# A nanobody against a TfoX N-terminal domain protein

The starting design was a 126-residue nanobody that sat against a mostly helical face of a TfoX N-terminal domain-containing protein from Asticcacaulis. All structures and binding effects described here were computed, and none was measured.

Target sequence: MAYSDVTAMKVRDALGAVDISEKQMMGGLVFLINGNMTVSIKTLKTGVEQFMFRPGKDREDEALTIPGTRPMIHGGRRMTGFLFIDADDCDDVAFTQLLTMSRGFALLLPPK

Starting nanobody: QVQLVESGGGLVQAGGSLRLSCAASGRTSGIEVMGWFRQAPGKEREIVGAIYFDSNSTYYADSVRGRVTISRDYAQNTVYLQMNSLKPEDTAVYYCAAHQFVVDPVTGKPKLYTYWGQGTQVTVSS

Modelled complex:
Amino acid sequence: MAYSDVTAMKVRDALGAVDISEKQMMGGLVFLINGNMTVSIKTLKTGVEQFMFRPGKDREDEALTIPGTRPMIHGGRRMTGFLFIDADDCDDVAFTQLLTMSRGFALLLPPK
Amino acid sequence: QVQLVESGGGLVQAGGSLRLSCAASGRTSGIEVMGWFRQAPGKEREIVGAIYFDSNSTYYADSVRGRVTISRDYAQNTVYLQMNSLKPEDTAVYYCAAHQFVVDPVTGKPKLYTYWGQGTQVTVSS
């Protein structure tokens, strides 16, 4: 299981306390609002730290205008509504934009 | 605290149109998303659509995509749901919801609040 404690604290501080949970999964740490994945962090074997954000399919193209973001492709299939960005490319402005989009989308989903 | 009041529900023939309104009042600063959910008898509440306040981007559930439009009146803190080509399966109680993100002035930490309206009945007859 690989993720930075410093980066985890940054995400916790930005999301606040209410109805936020965390799960270790997918080789990293996933943050959930009412049980719905919002953002995750992971340190790859290369040492690169990576965010995954979930702006949702209707805002994915908007989110992809942020430099350094890339669509999530798994097994030759695009996972719509998700994107990733390396932490080194994700300054505070990009982080806030992507988290705001992802927070807003998670709140539209039924609680789990 | 935010109060949400829905209006515009009623009885309409299949194929018809209806416009719902949701007026937000109170301490509305920090609202980031407003949207519409619906609940038919014996079913779980489901998202219909929402509008994001930062960009006016919209989200629509697949079941209504192409038949509904959400718009916003900035001056009145009011969100509208225009529903067209209505079907009997659109019959439900429609609820407005708002998500508010504010920084607690005492703790300096963000708080996330969700508010619900009382609901308005939409009935689509065949």

Residues are numbered sequentially along each chain, without an antibody numbering scheme.

The binder's CDR2 loop met the target's R59 through Y52, D54, S55 and S57, and the binder's I47, A50 and Y59 gathered around the target's L108. From the nanobody framework, D62 and R65 formed salt bridges with the target's K57 and D58, respectively. E32 in CDR1 paired with the target's R103, while CDR3 reached the target's G16, R103 and L107. Each step changed the binder and was compared with the best design so far.

## The three loops along the target's helices

Step 1, V33F/D54G, was predicted to weaken binding greatly. The binder's V33, in CDR1, had only grazed the target's G104 and L108, while D54 had formed a salt bridge with the target's R59. The variant could not be placed reliably. Glycine removed the charge pair and phenylalanine may have crowded the helix, but their effects could not be separated.

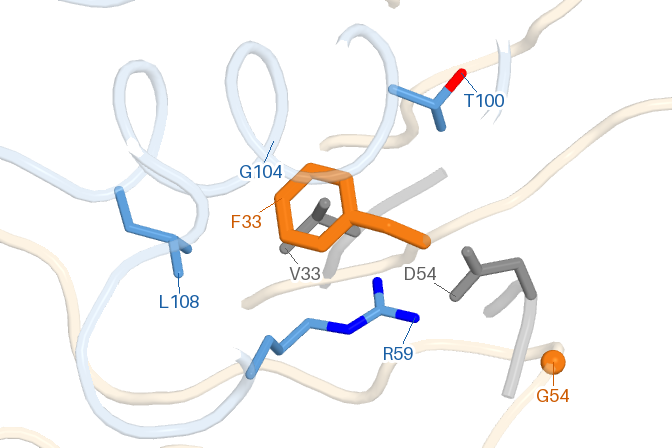
V33F/D54G near the target's R59, T100, G104 and L108, with old side chains in gray, new ones in orange and target residues in blue. Each close-up shows one of several predicted models, with close polar atoms joined by dashes; the description keeps to bonds found in a majority of the models.

In step 2, T58H/F101S brought a large predicted loss. Histidine at binder position 58, like threonine, only brushed the target's D58. In CDR3, F101 had lain against the target's R103, which serine scarcely reached. The binder's P110 also left the target's G16, although its F37 gained contact with the target's L108. Losing a broad ring against arginine was a plausible cause.

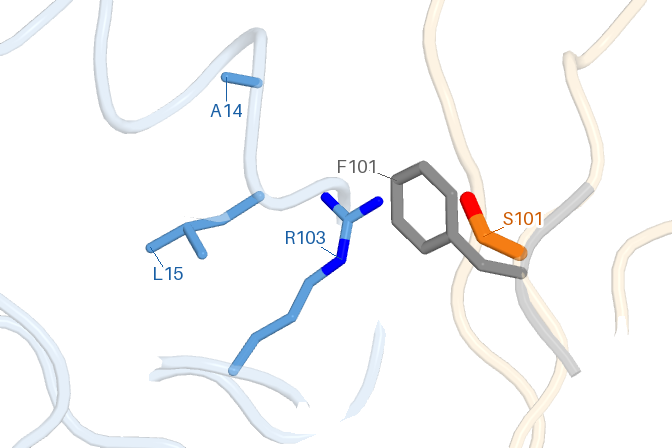
F101S with the target's A14, L15 and R103.

Step 3 made Y59R/L112I, and predicted binding fell sharply. The binder's Y59 had spanned the target's D58, F105 and L108, and L112 in CDR3 had rested on the target's L107. No dependable binding arrangement emerged. Arginine may have been a poor substitute for a ring on this partly hydrophobic patch, though it was not tested alone.

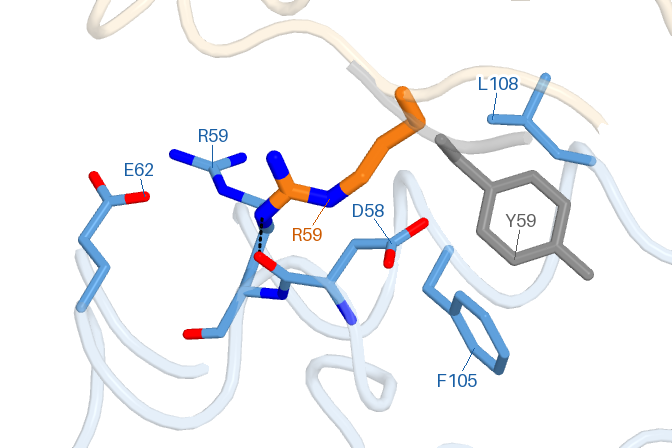
Y59R with the target's D58, R59, E62, F105 and L108.

V33E/T58I, in step 4, also gave a large predicted loss. Both original residues made only glancing contacts, V33 with the target's G104 and L108 and T58 with its D58, yet the variant's position became uncertain. Glutamate may have put a charge in a tight, nonpolar space, and isoleucine may have disturbed CDR2.

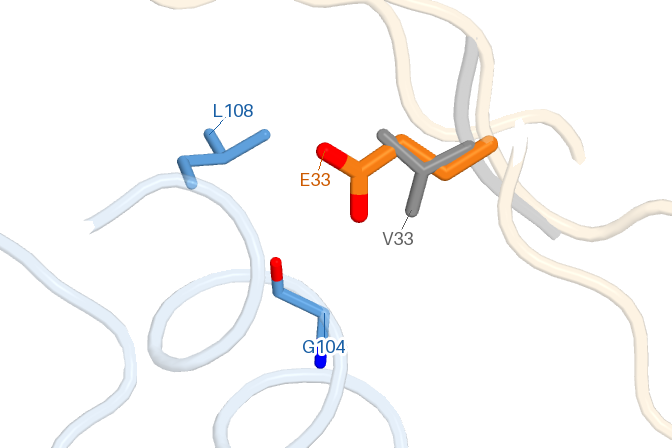
V33E, laid onto the earlier design's pose, with the target's G104 and L108.

## CDR2 around the target's R59 and L108

Step 5 tried Y52T alone and was predicted to weaken binding severely. The binder's tyrosine had lain against both R59 and G104 of the target, and with threonine there was no convincing fit. Glycine leaves an open spot on a helix surface, which the ring probably covered and a short side chain could not.

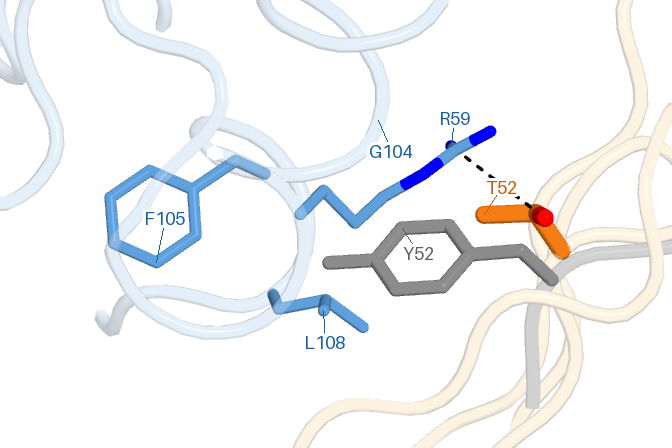
Y52T with the target's R59, G104, F105 and L108.

Y52G followed in step 6, with another large predicted loss. It removed the side chain that had bridged the target's R59 and G104, again leaving the complex poorly defined. The two single changes suggested that this position needed the tyrosine's bulk.

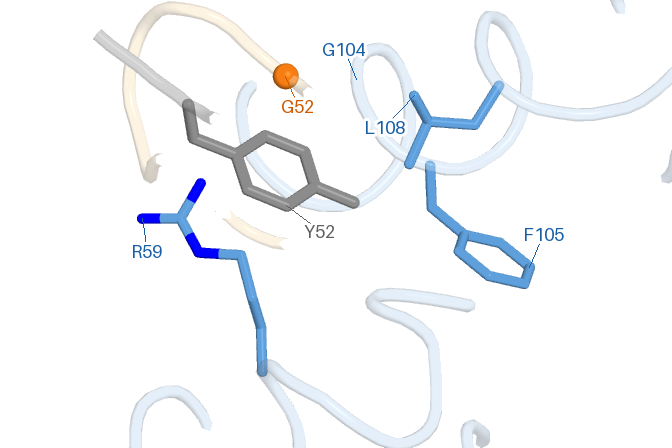
Y52G with the target's R59, G104, F105 and L108.

In step 7, D54Y/L112V was predicted to weaken binding greatly. The binder's D54 had paired with the target's R59, and L112 had touched the target's L107. Neither replacement could be located with confidence. As in step 1, an acid facing arginine had been removed, but a second change clouded the attribution.

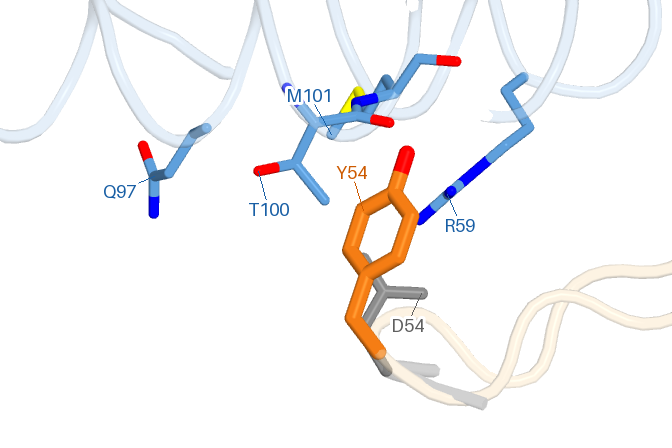
D54Y, laid onto the earlier design's pose, with the target's R59, Q97, T100 and M101.

Step 8, S55A/S57N, produced a predicted loss. Asparagine at binder position 57 kept the serine's contact with the target's R59 and its hydrogen bond to the target's E62. Alanine at 55 lost the hydrogen bond to R59 and only skimmed those two residues. The missing hydroxyl was the more evident explanation, though it was not isolated.

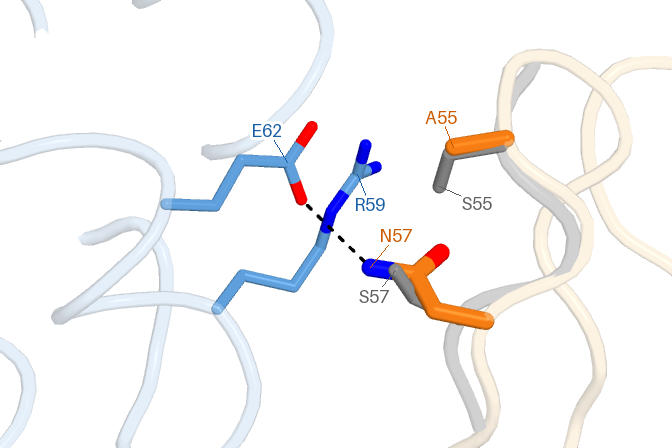
S55A/S57N with the target's R59 and E62.

With A50D in step 9, predicted binding dropped steeply. The binder's alanine had sat against the target's L108, and the aspartate variant found no reliable placement. Burying a carboxylate beside leucine strips it of water without offering a polar partner, which probably explained the cost.

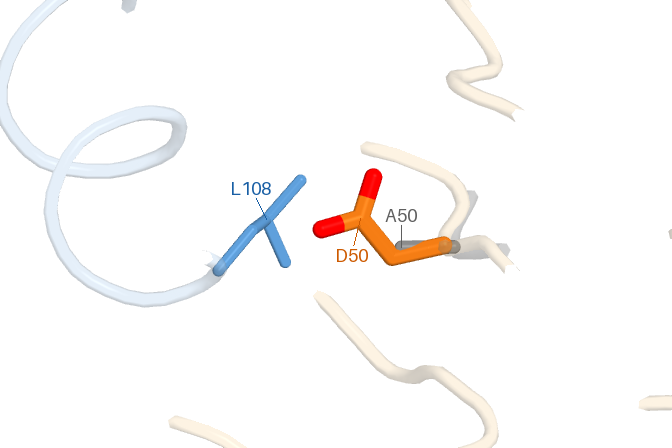
A50D, laid onto the earlier design's pose, with the target's L108.

## CDR3 and its neighbors near the target's R103 and L107

Step 10, D104N/L112V, was predicted to strengthen binding, and both changes were carried forward. Binder position 104, in CDR3, made no lasting target contact as either aspartate or asparagine. At 112, leucine had touched the target's L107, whereas valine met the target's V18, in a loop. The shorter side chain may have let CDR3 settle differently, or removing a charge may have helped indirectly. Since L112V was also present in step 7, this result cast more suspicion on D54Y there.

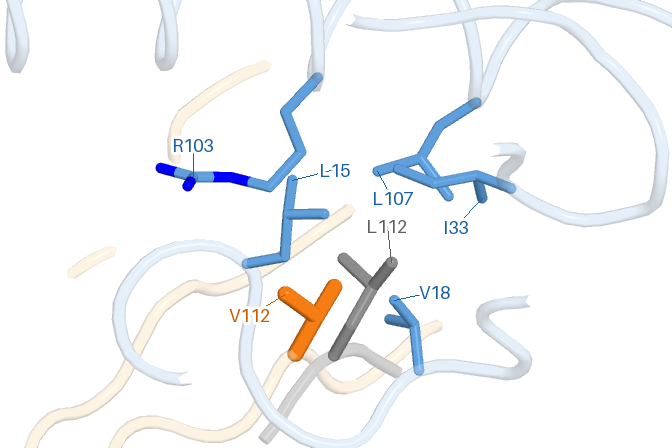
L112V with the target's L15, V18, I33, R103 and L107.

F101N, in step 11, caused a large predicted loss against the new best design so far. The binder's phenylalanine had rested on the target's R103, but asparagine hardly reached it. The binder's Y52 also lost a contact it had by then made with the target's L108. This single change supported the idea that a broad face against arginine mattered.

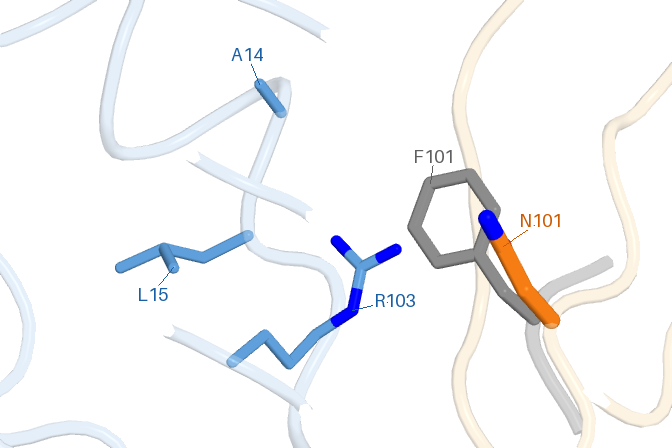
F101N with the target's A14, L15 and R103.

Step 12 combined E32H/S55Y and was predicted to weaken binding greatly. The binder's E32 had formed a salt bridge with the target's R103, and S55 now hydrogen-bonded to both R59 and E62 of the target. The variant's placement was unresolved. Histidine gave up the negative charge and tyrosine may have been too large for the serine's niche, so either could have been responsible.

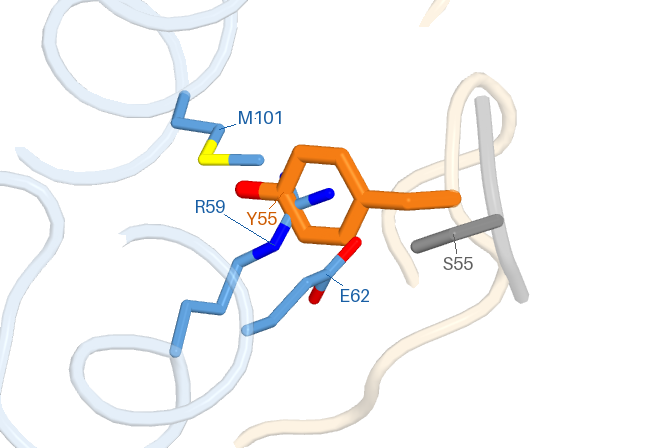
S55Y, laid onto the earlier design's pose, with the target's R59, E62 and M101.

In step 13, H99F/K111R, both in CDR3, gave a predicted gain and joined the best design so far. The binder's H99 had touched the target's L107 and hydrogen-bonded to its backbone, and phenylalanine kept only the nonpolar contact. K111 had leaned on the target's A17, while arginine showed no persistent contact. A more hydrophobic ring against leucine may have outweighed these losses, but neither change could be credited alone.

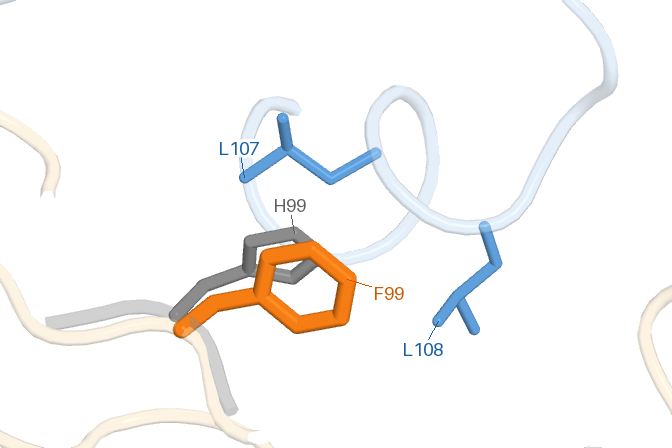
H99F with the target's L107 and L108.

T58E/F99Q, step 14, led to a large predicted loss. The binder's F99 had covered the target's L107, T58 had lightly touched the target's D58, and the variant had no trustworthy fit. Glutamine offered less nonpolar surface, and glutamate may have been repelled by the nearby aspartate.

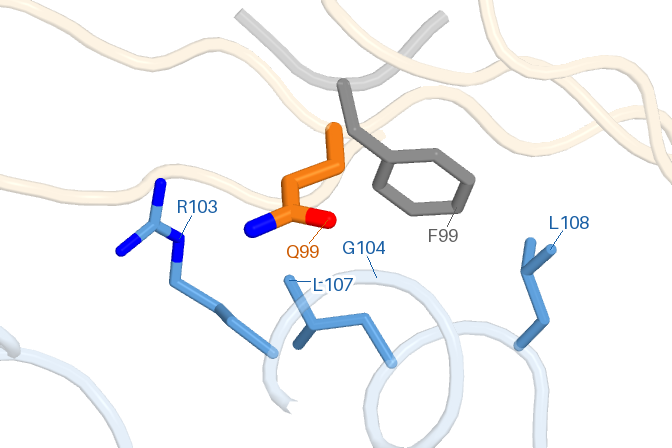
F99Q with the target's R103, G104, L107 and L108.

## The polar face of CDR2 and the surrounding loops

Step 15, D54F/S55W, was predicted to weaken binding severely. The binder's D54 had supplied a salt bridge to the target's R59, and S55 hydrogen bonds to the target's R59 and E62. With two bulky rings in their place, the nanobody could not be positioned confidently. This charged patch seemed to suit small polar partners.

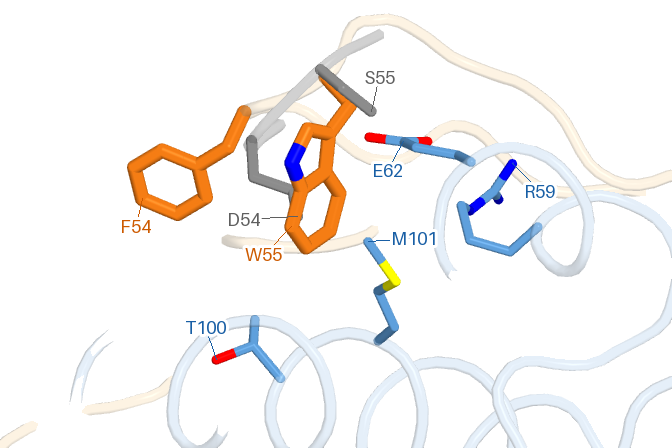
D54F/S55W with the target's R59, E62, T100 and M101.

M34I, in step 16, was predicted to strengthen binding and was kept. Neither methionine nor isoleucine at this CDR1 position made sustained contact with the target, so the contacts did not explain the gain. Position 34 usually points into a nanobody's core, where isoleucine might have steadied the loop.

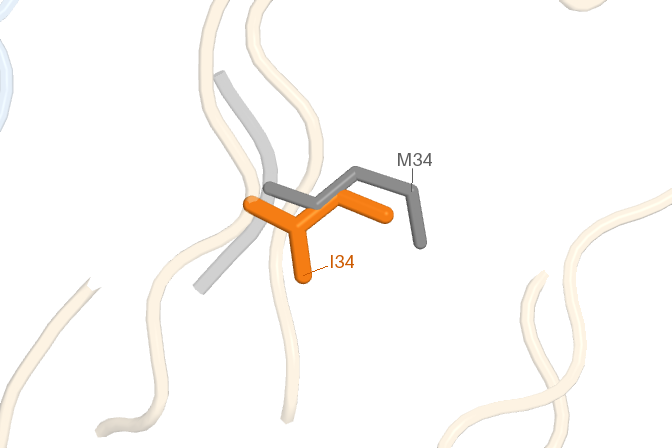
M34I, with no target residue close enough to be drawn.

Step 17 made F101G, at a large predicted loss. Glycine gave up the binder's ring contact with the target's R103. The binder's V112 came to touch R103, but its V33 lost the target's G104 and its P110 lost the target's G16. As with serine and asparagine here, contacts elsewhere also loosened, suggesting that the ring helped seat the loops.

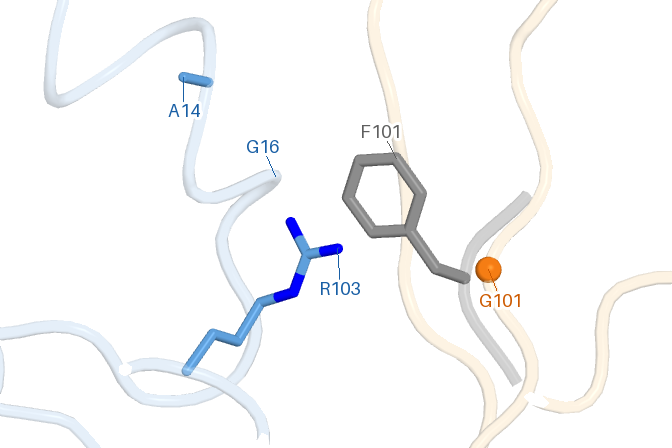
F101G with the target's A14, G16 and R103.

In step 18, T58S was predicted to weaken binding. Both binder residues made only marginal contact with the target's D58, which left the loss unexplained. Threonine's particular size and branching may have supported the CDR2 strand.

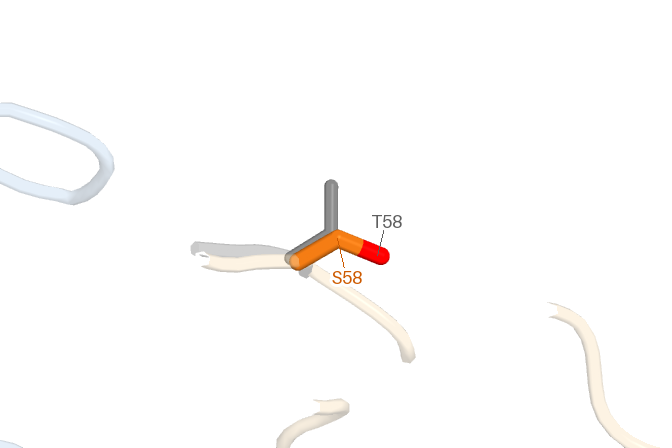
T58S, with no target residue close enough to be drawn.

S57H/F99L, in step 19, brought a large predicted loss. Histidine at binder position 57 still touched the target's R59, but hydrogen-bonded to the target's D58 instead of E62. Leucine at 99 kept the target's L107 and added R103, and the binder's V33 also reached L107. However, the binder lost hydrogen bonds from S55 to the target's E62 and from the Y60 backbone to the target's D58, along with its Y59 contact on the target's F105. The new contacts apparently did not repay the disruption around CDR2, though either change could have caused it.

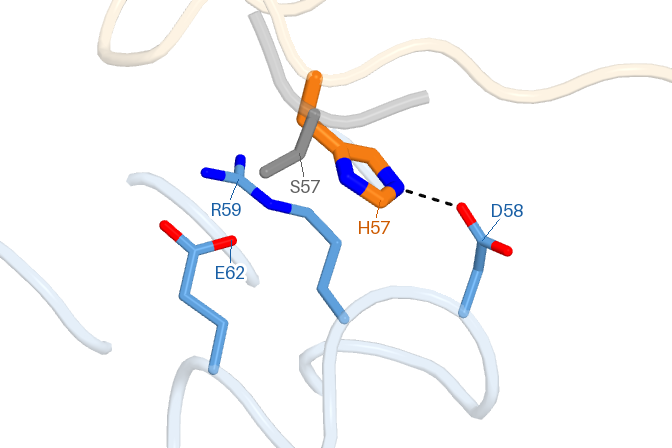
S57H with the target's D58, R59 and E62.

## The whole interface

The best design overall came from step 16 and carried M34I/H99F/D104N/K111R/L112V. It showed a large predicted gain over the start, with a confidently modelled interface.

Final nanobody: QVQLVESGGGLVQAGGSLRLSCAASGRTSGIEVIGWFRQAPGKEREIVGAIYFDSNSTYYADSVRGRVTISRDYAQNTVYLQMNSLKPEDTAVYYCAAFQFVVNPVTGKPRVYTYWGQGTQVTVSS

CDR2 kept its original sequence, while CDR3 engaged more of the target's loop around G16. The binder's K109 formed a salt bridge with the target's D13, and R111 now touched the target's V18. The binder's V112 lay against the target's G16, A17 and L107, with a backbone-to-backbone hydrogen bond to G16.

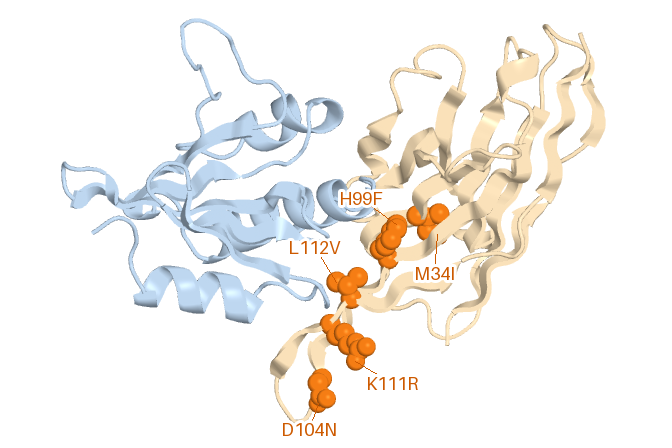
The final complex, with the target in pale blue, the binder in pale orange and side chains that differ from the start as orange spheres.

The predictions favored a binder that covered the target's G104, L107 and L108 with nonpolar surface and met the surrounding charges with matching partners. Single changes gave the clearest support for tyrosine at binder position 52, phenylalanine at 101 against the target's R103, and a small uncharged residue at 50 against the target's L108. They also favored isoleucine over methionine at 34 and threonine over serine at 58, although neither position made a substantial target contact.

Paired changes gave less certain support for acids at binder positions 32 and 54, facing the target's R103 and R59, and for serines at 55 and 57 beside the target's R59 and E62. The same caution applied to valine at binder positions 33 and 112, tyrosine at 59 and phenylalanine at 99. The framework's salt bridges to the target's K57 and D58 were present at both start and finish but were never tested directly.

The predictions argued against shrinking the binder's rings at 52 and 101, placing charge against the target's L108, or replacing CDR2's small polar residues with bulky ones.